# Edits to a helical minibinder against a DUF3299 protein

The target is a DUF3299 domain-containing protein from Cytophagia: MKYKSAILVLLLFGNPATNEPEGWDIFKKVVFTPTYFEEIDSYFDVPTFNNELKALDGKTITLSGFYVSFDIDGAFILSGMPLSSCFFCGGAGPETVAEVRMKKIPDDLQIDDFIKVQGKLELNAKNIDHMNFIINEAKVIK

The starting binder has 65 residues: SRKELLEQAIALLRLYIRRLNEGIEAERKSGKSQAEKEATIRFLRMLIHILTKQLERNEADLAQQ

The two are predicted to dock like this:
Amino acid sequence: MKYKSAILVLLLFGNPATNEPEGWDIFKKVVFTPTYFEEIDSYFDVPTFNNELKALDGKTITLSGFYVSFDIDGAFILSGMPLSSCFFCGGAGPETVAEVRMKKIPDDLQIDDFIKVQGKLELNAKNIDHMNFIINEAKVIK
Amino acid sequence: SRKELLEQAIALLRLYIRRLNEGIEAERKSGKSQAEKEATIRFLRMLIHILTKQLERNEADLAQQ
Repeated sequence: MKYKSAILVLLLFGNPATNEPEGWDIFKKVVFTPTYFEEIDSYFDVPTFNNELKALDGKTITLSGFYVSFDIDGAFILSGMPLSSCFFCGGAGPETVAEVRMKKIPDDLQIDDFIKVQGKLELNAKNIDHMNFIINEAKVIK
Repeated sequence: SRKELLEQAIALLRLYIRRLNEGIEAERKSGKSQAEKEATIRFLRMLIHILTKQLERNEADLAQQ
């Protein structure tokens, strides 16, 4: 299957005026390799980052999607797919979620609330305690 | 609360893993490949791992109050 752009696919199949996740296309070409980790006695998929993503490391990006979780340290998980519906039915994977870190998270968020965030991309290949894609110094935007 | 959101997310992910494992078992008996479901399970396990770490930090922080 040779879809070159997830943004193009989303525009063809989504309603362009409403809660359509944006910004995830840059992660879609990442190759993941199942890798054994002794710490958890199990396999996680480890990314190999392409040159496009490496050029974005440390730079500001914008993502919109669905709120999944919370962390007391000002981090949460943002997903390009809603958690409470068919989260894994059509292609949820490590490339469809990001860890968002901000100084103050809005205190009225519920699972699958749609939000847009902007912050500095950090690429994480091997630290299994964090997502592969991290958005640092993030803020909610409209 | 934020702790309750974490617990809800983890519970839902565990349910999804159970359903995927049931699907893998049924389809293995019929000879079908399950690579996509297995990859999804790895992803969900990684996500549960991260959320569980967040929950543990939250519980430790509350205990120090």

The target site combines strands and loops, with hydrophobic residues such as Phe44, Phe70, Phe87, Phe88 and Met131 alongside several aspartates. The binder meets it with two helices. All structures and binding effects here come from assessing computer-modelled interfaces, not from measurement. Each mutant is compared with the baseline, the best design so far.

## Tyrosine in place of Arg2

Is predicted binding enhanced by tyrosine in place of Arg2?

Result: No, essentially unaltered. In helix 1, arginine only grazes the target, whereas tyrosine packs against target Asp71 and Ile72 and hydrogen-bonds to their backbone. The added contacts bring no net gain, and the baseline stays.

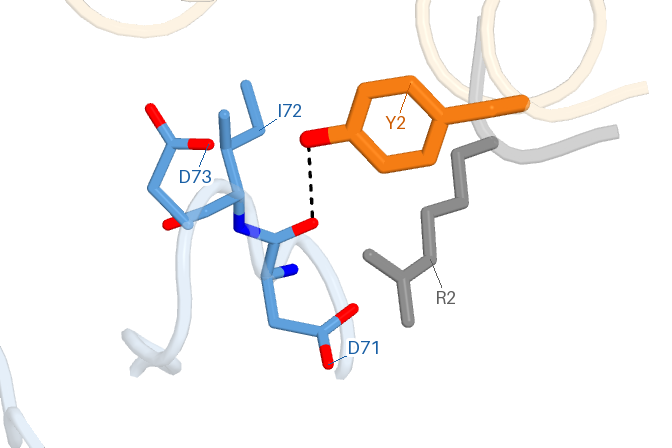
Tyrosine (orange) in place of Arg2 (gray, overlaid on the new pose), with target Asp71, Ile72 and Asp73 (blue). In every panel, a dashed line is a polar contact in that particular model; the discussion ignores those that don't recur across predictions.

## Serine in place of Leu13

Does serine in place of Leu13 leave the target more firmly bound?

Result: No, just as firmly, by prediction. This helix 1 leucine merely brushes target Leu83 and Phe87, and serine brushes Phe88, so there is probably little packing to lose.

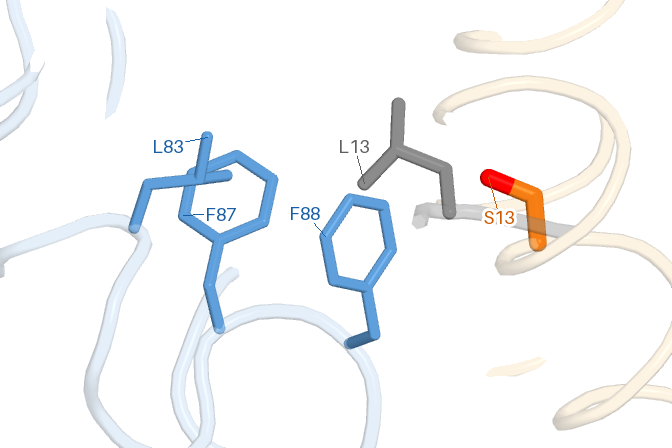
Serine in place of Leu13, with target Leu83, Phe87 and Phe88.

## Phenylalanines in place of Leu44 and Leu51

Would binding be better or worse with phenylalanines in place of Leu44 and Leu51?

Result: Better, as modelled. Both helix 2 leucines scarcely reach the target. Now binder Phe44 rests against target Phe88, and binder Phe51 against target Ser69. The larger rings plausibly fill gaps, though neither can be credited alone. Both edits enter the baseline.

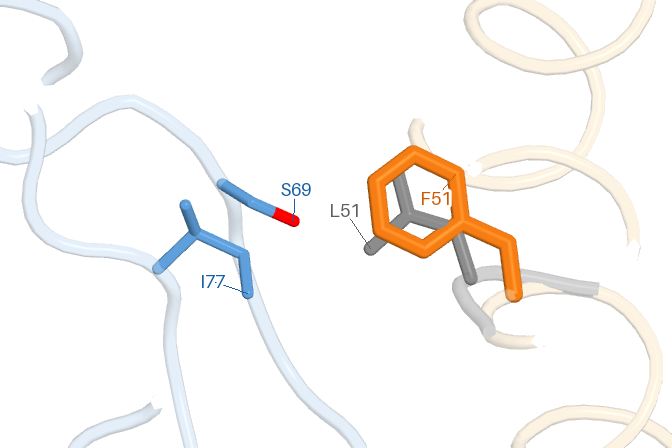
Phenylalanine in place of Leu51, with target Ser69 and Ile77.

## Isoleucine in place of Met46

What happens to affinity with isoleucine in place of Met46?

Result: Predicted affinity falls. Isoleucine keeps methionine's contact with target Phe44 and adds Ile128. Farther along helix 2, however, His49 loses target Phe44, while Gln54 and Arg57 lose target Asp73, which may outweigh the gain.

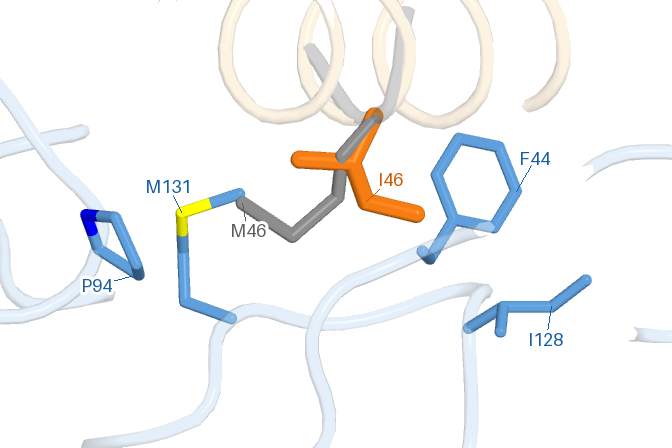
Isoleucine in place of Met46, with target Phe44, Pro94, Ile128 and Met131.

## Methionine in place of Leu6, isoleucine in place of Phe43

Is binding enhanced by this pair of edits?

Result: No, predicted binding is greatly diminished. In the baseline, Leu6 touches target Ile72, and Phe43 of helix 2 nestles among target Phe87, Ala92, Gly93, Pro94 and Val97. The mutant cannot be placed reliably, so its contacts are unknown. Losing the broad ring is a plausible cause, but the edits are not separated.

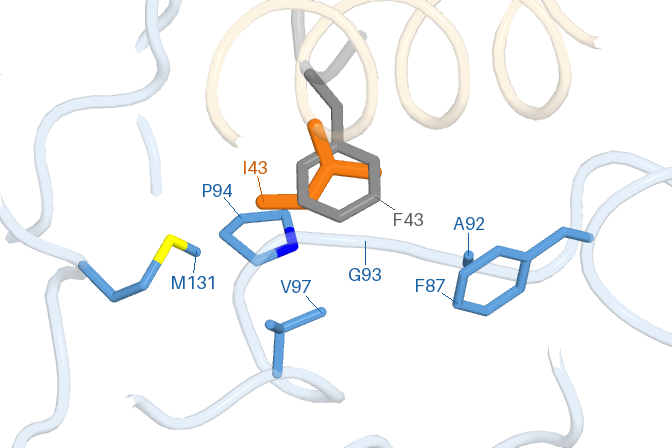
Isoleucine in place of Phe43, with target Phe87, Ala92, Gly93, Pro94 and Val97.

## Histidine in place of Leu15

Does histidine in place of Leu15 leave the target more firmly bound?

Result: Yes, far more firmly, by prediction. Neither side chain keeps contact with the target from this helix 1 position, so direct contacts do not explain it. The binder repositions: Arg2 forms a salt bridge with target Asp73, Leu12 meets target Ile111, and Tyr16 meets target Val68, while some contacts with target Phe70, Phe87 and Phe88 lapse. The benefit may come from this new seating. His15 joins the baseline.

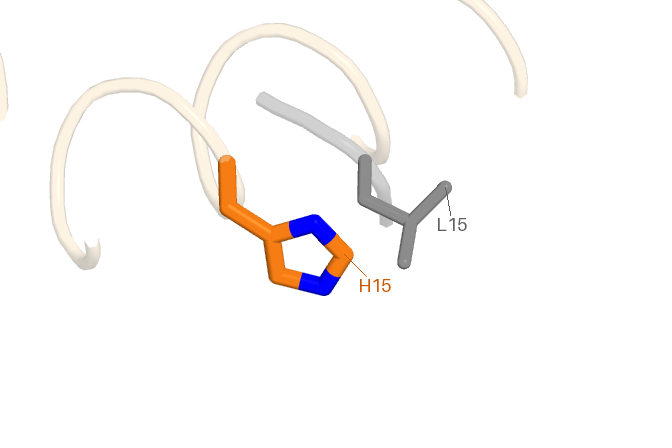
Histidine in place of Leu15, with the old binder overlaid on the new pose.

## Glutamate in place of Arg19, arginine in place of Phe51

Would the binder bind better or worse after these edits?

Result: Worse, as modelled. Position 19 in helix 1 still touches target Phe88. Arg51 keeps target Ile77 and hydrogen-bonds to Ser69, but loses target Phe70, as do binder Ile50 and Gln54. Trading aromatic packing for a polar contact may be costly, although the charge reversal at 19 could contribute.

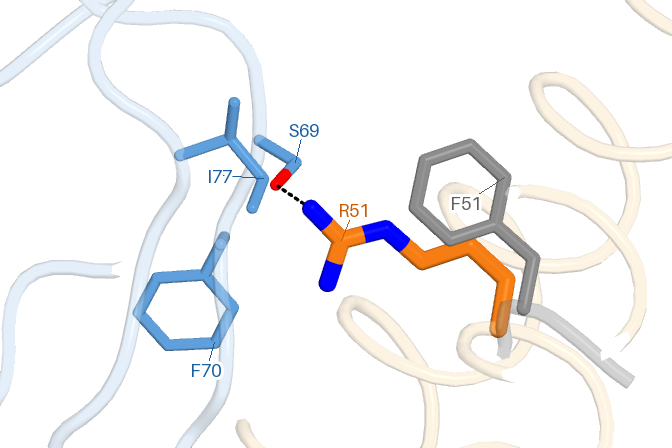
Arginine in place of Phe51, with target Ser69, Phe70 and Ile77.

## Arginine in place of Tyr16

What happens to affinity with arginine in place of Tyr16?

Result: Predicted affinity falls sharply. Tyrosine lies against target Val68 and Leu83 and hydrogen-bonds to the Ser69 backbone. Arginine instead contacts target Phe88 and bonds to its backbone. The binder shifts and loses Arg2's salt bridge, suggesting that tyrosine's ring and hydroxyl help position helix 1.

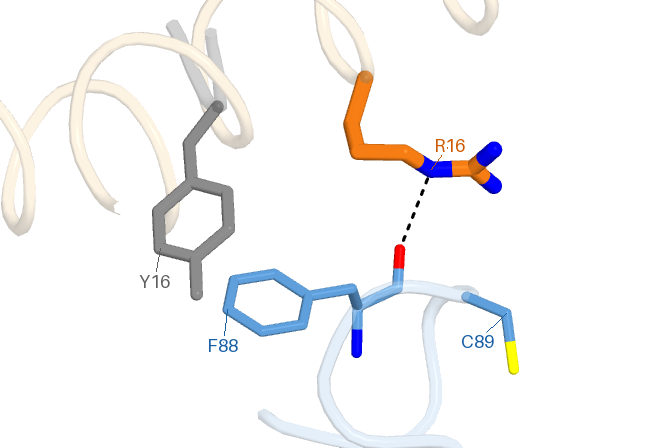
Arginine in place of Tyr16, poses overlaid, with target Phe88 and Cys89.

## Tryptophan in place of Arg2, alanine in place of Leu20

Is binding enhanced in this double mutant?

Result: No, predicted binding is essentially unaltered. Tryptophan exchanges the salt bridge to target Asp73 for packing against Ile72. Alanine, like the helix 1 leucine it replaces, touches target Phe88. The bridge appears replaceable, though the edits could offset each other.

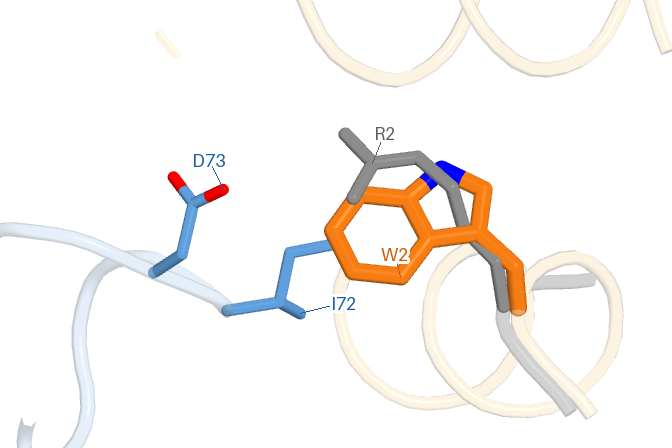
Tryptophan in place of Arg2, with target Ile72 and Asp73.

## Methionine in place of Leu5, proline in place of Met46

Do these edits leave the target more firmly bound than the baseline does?

Result: No, less firmly, by prediction. Position 5 in helix 1 still skims target Ile72, and position 46 still meets target Phe44, so contacts do not explain the drop. Proline can strain a helix, but this pair does not isolate its effect.

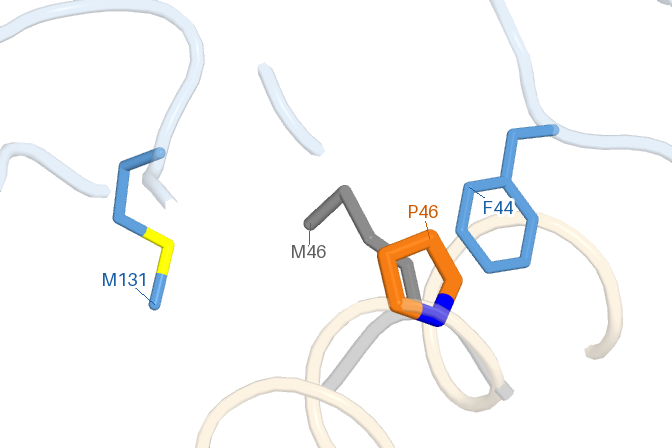
Proline in place of Met46, with target Phe44 and Met131.

## Methionine in place of Arg19

Would binding be better or worse with methionine in place of Arg19?

Result: Neither, it is expected to be similar. Both long side chains lie against target Phe88, suggesting that this contact needs no positive charge.

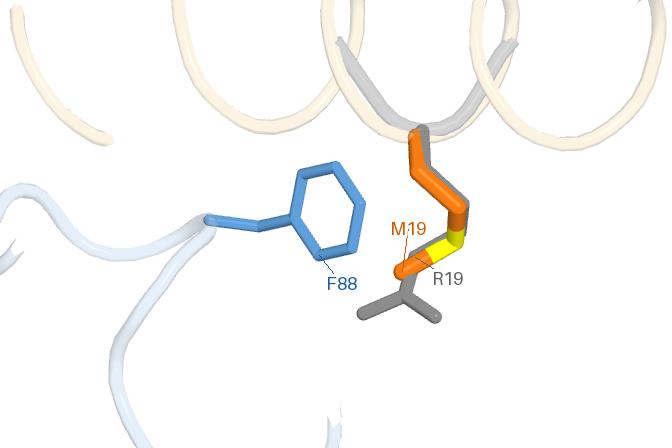
Methionine in place of Arg19, with target Phe88.

## Phenylalanine in place of Leu20, glycine in place of Ala39

What happens to affinity when both edits are introduced?

Result: Predicted affinity holds steady. Position 20 keeps target Phe88, and position 39 in helix 2 stays at the fringe of target Asp45. Binder Tyr16 trades target Val68 and Ser69 for Ile111, while binder Phe43 and Phe44 gain target Phe87, perhaps balancing the losses.

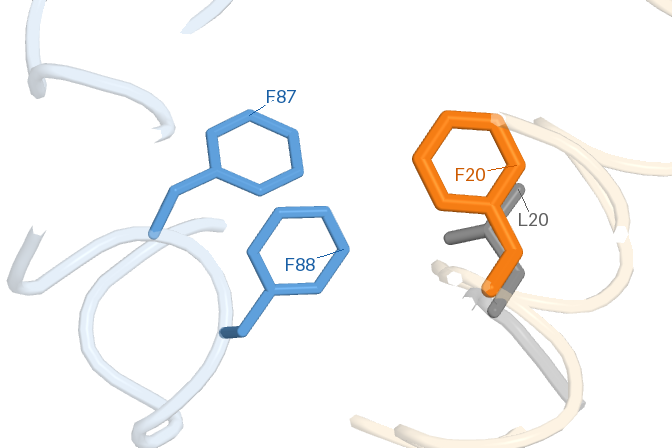
Phenylalanine in place of Leu20, with target Phe87 and Phe88.

## Leucine in place of Phe43

Is binding enhanced by leucine in place of Phe43?

Result: No, predicted binding is greatly diminished. Leucine retains target Ala92, Gly93 and Val97 but misses Pro94. The binder shifts, and helix 1 loses contacts with target Asp73, Ile111 and Val68. Aromatic rings stack well against proline, which may be why hydrophobicity alone seems insufficient here.

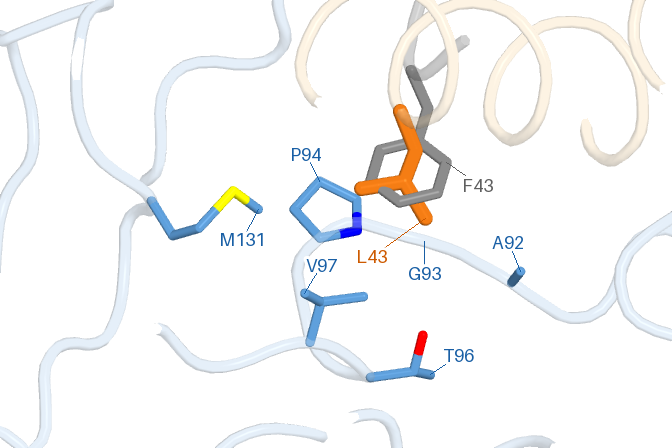
Leucine in place of Phe43, with target Ala92, Gly93, Pro94 and Val97.

## Methionine in place of Leu5

Does methionine in place of Leu5, alone, leave the target more firmly bound?

Result: No, far less firmly, by prediction. Leucine hardly reaches target Ile72, whereas methionine settles against Phe70. The binder moves, losing contacts with target Asp73, Ile111 and Val68, so the new contact may favor a poorer seating. Why the same edit alongside Pro46 gives no such shift and a smaller drop is unclear.

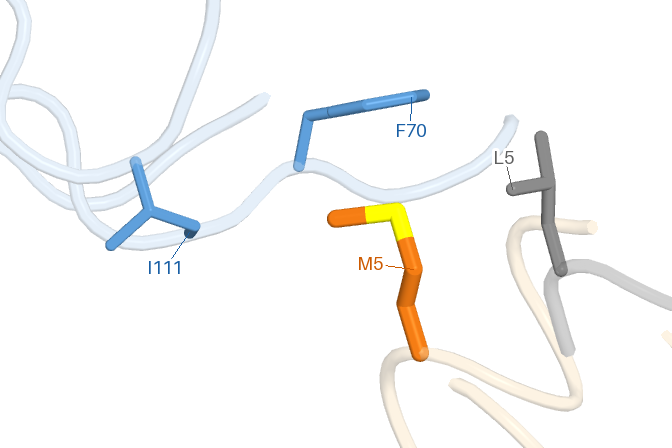
Methionine in place of Leu5, poses overlaid, with target Phe70 and Ile111.

## Isoleucine in place of Leu13

Would binding be better or worse with isoleucine in place of Leu13?

Result: Neither, modelled binding is similar. Both isomers only graze target Phe70. As with serine earlier, the position seems too peripheral to matter much.

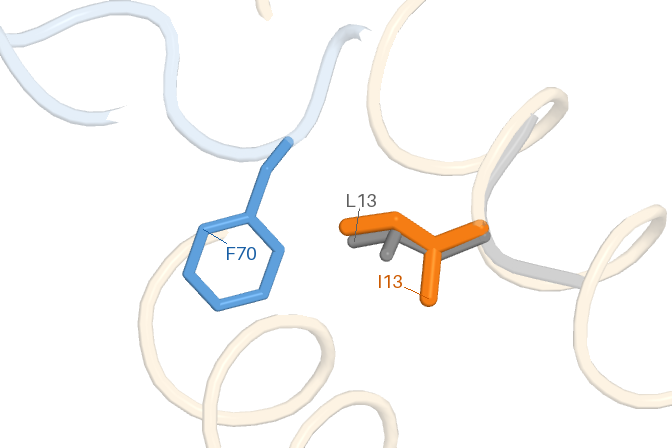
Isoleucine in place of Leu13, with target Phe70.

## Isoleucine in place of Met46, with His15 present

What happens to affinity when this edit is made in the current baseline?

Result: Predicted affinity holds steady. Isoleucine again keeps target Phe44 and adds Ile128, while binder His49 loses target Phe44. This time no contacts with target Asp73 are lost, which may explain why the earlier penalty is absent.

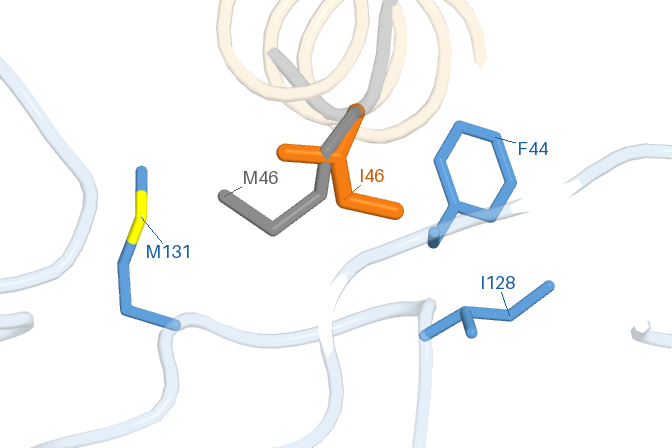
Isoleucine in place of Met46, with target Phe44, Ile128 and Met131.

## Methionine in place of Leu20, valine in place of Gly23

Is binding enhanced by these helix 1 edits?

Result: No, predicted binding is greatly diminished. Leu20 rests against target Phe88 and Gly23 lies just beside that ring, but neither replacement holds a contact, and the binder shifts. Since other mutants tolerate alanine or phenylalanine at 20, crowding by valine is a reasonable but unproven explanation.

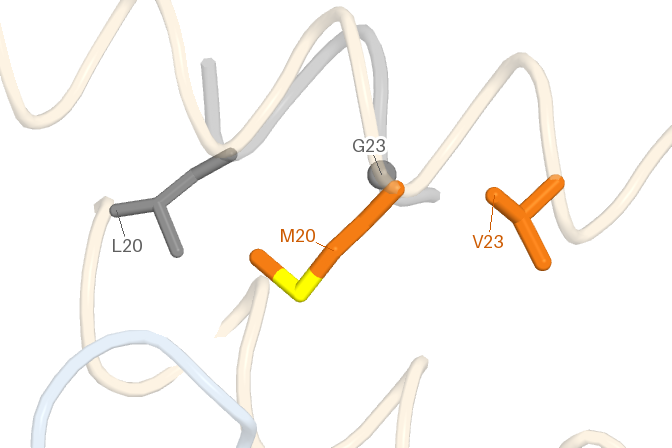
Methionine in place of Leu20 and valine in place of Gly23, poses overlaid.

## Arginine in place of Tyr16, methionine in place of Arg19

Does this combination leave the target more firmly bound?

Result: No, far less firmly, by prediction. Arg16 again gives up target Val68, Ser69 and Leu83 for Phe88. In the shifted pose, binder positions 19 and 20 both lose that ring. The single mutants point to the loss of Tyr16 as the likely cause.

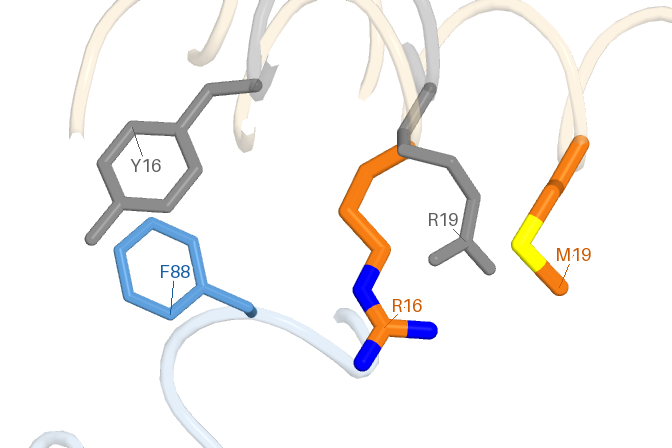
Arginine in place of Tyr16 and methionine in place of Arg19, poses overlaid, with target Phe88.

## Isoleucine in place of Glu59

Would binding be better or worse with isoleucine in place of Glu59?

Result: Neither, it is expected to be similar. This helix 2 position makes no consistent target contact with either side chain, which probably explains why removing its charge matters little.

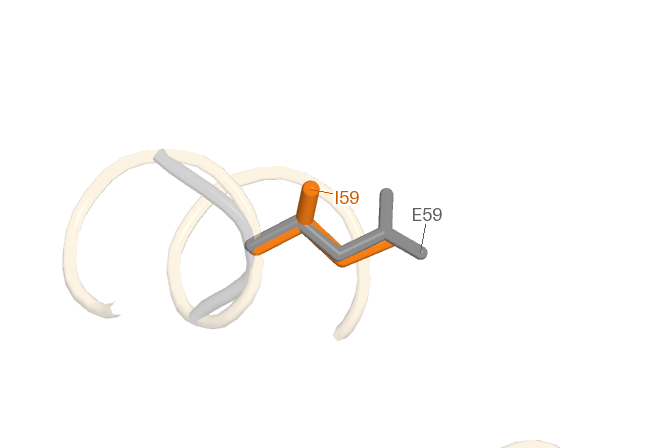
Isoleucine in place of Glu59.

## What this target wants from a binder

The best design carries phenylalanines in place of Leu44 and Leu51 and histidine in place of Leu15, and is predicted to bind far better than the start.

Its sequence is: SRKELLEQAIALLRHYIRRLNEGIEAERKSGKSQAEKEATIRFFRMLIHIFTKQLERNEADLAQQ

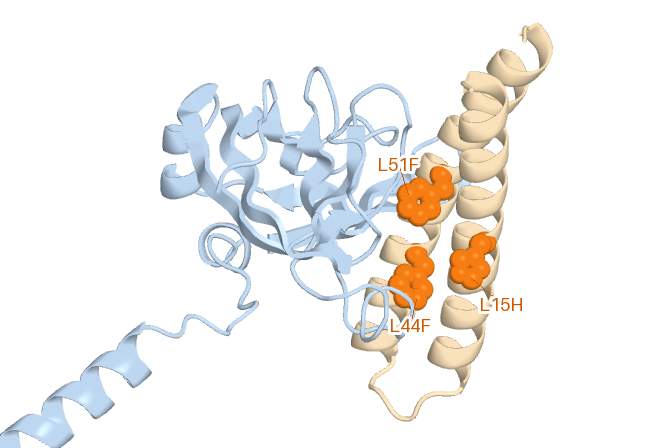
The final complex, with the target pale blue, the binder pale orange and the changed side chains as orange spheres.

On helix 2, the predictions favor aromatic rings: Phe43 against the target loop around Pro94 and, as a pair, Phe44 against target Phe88 and Phe51 against target Phe70 and Ile77. Hydrophobic Leu47 and Ile50 cover target Met131, while Arg42 and His49 make polar links to target Asp45 and Asp129, although no edit tests these four.

On helix 1, they favor Tyr16 for its packing and its hydrogen bond to the target backbone, and His15, apparently for an indirect effect on the pose. Binder positions 2, 13, 19 and 59 look more permissive.

The predictions disfavor aliphatic replacements for Phe43, arginine at 16 and methionine at 5. Arginine at 51, proline at 46 and valine at 23 are also suspect, though each appears only in a double mutant. Throughout, a new contact seems to count for less than how the whole binder sits on the target.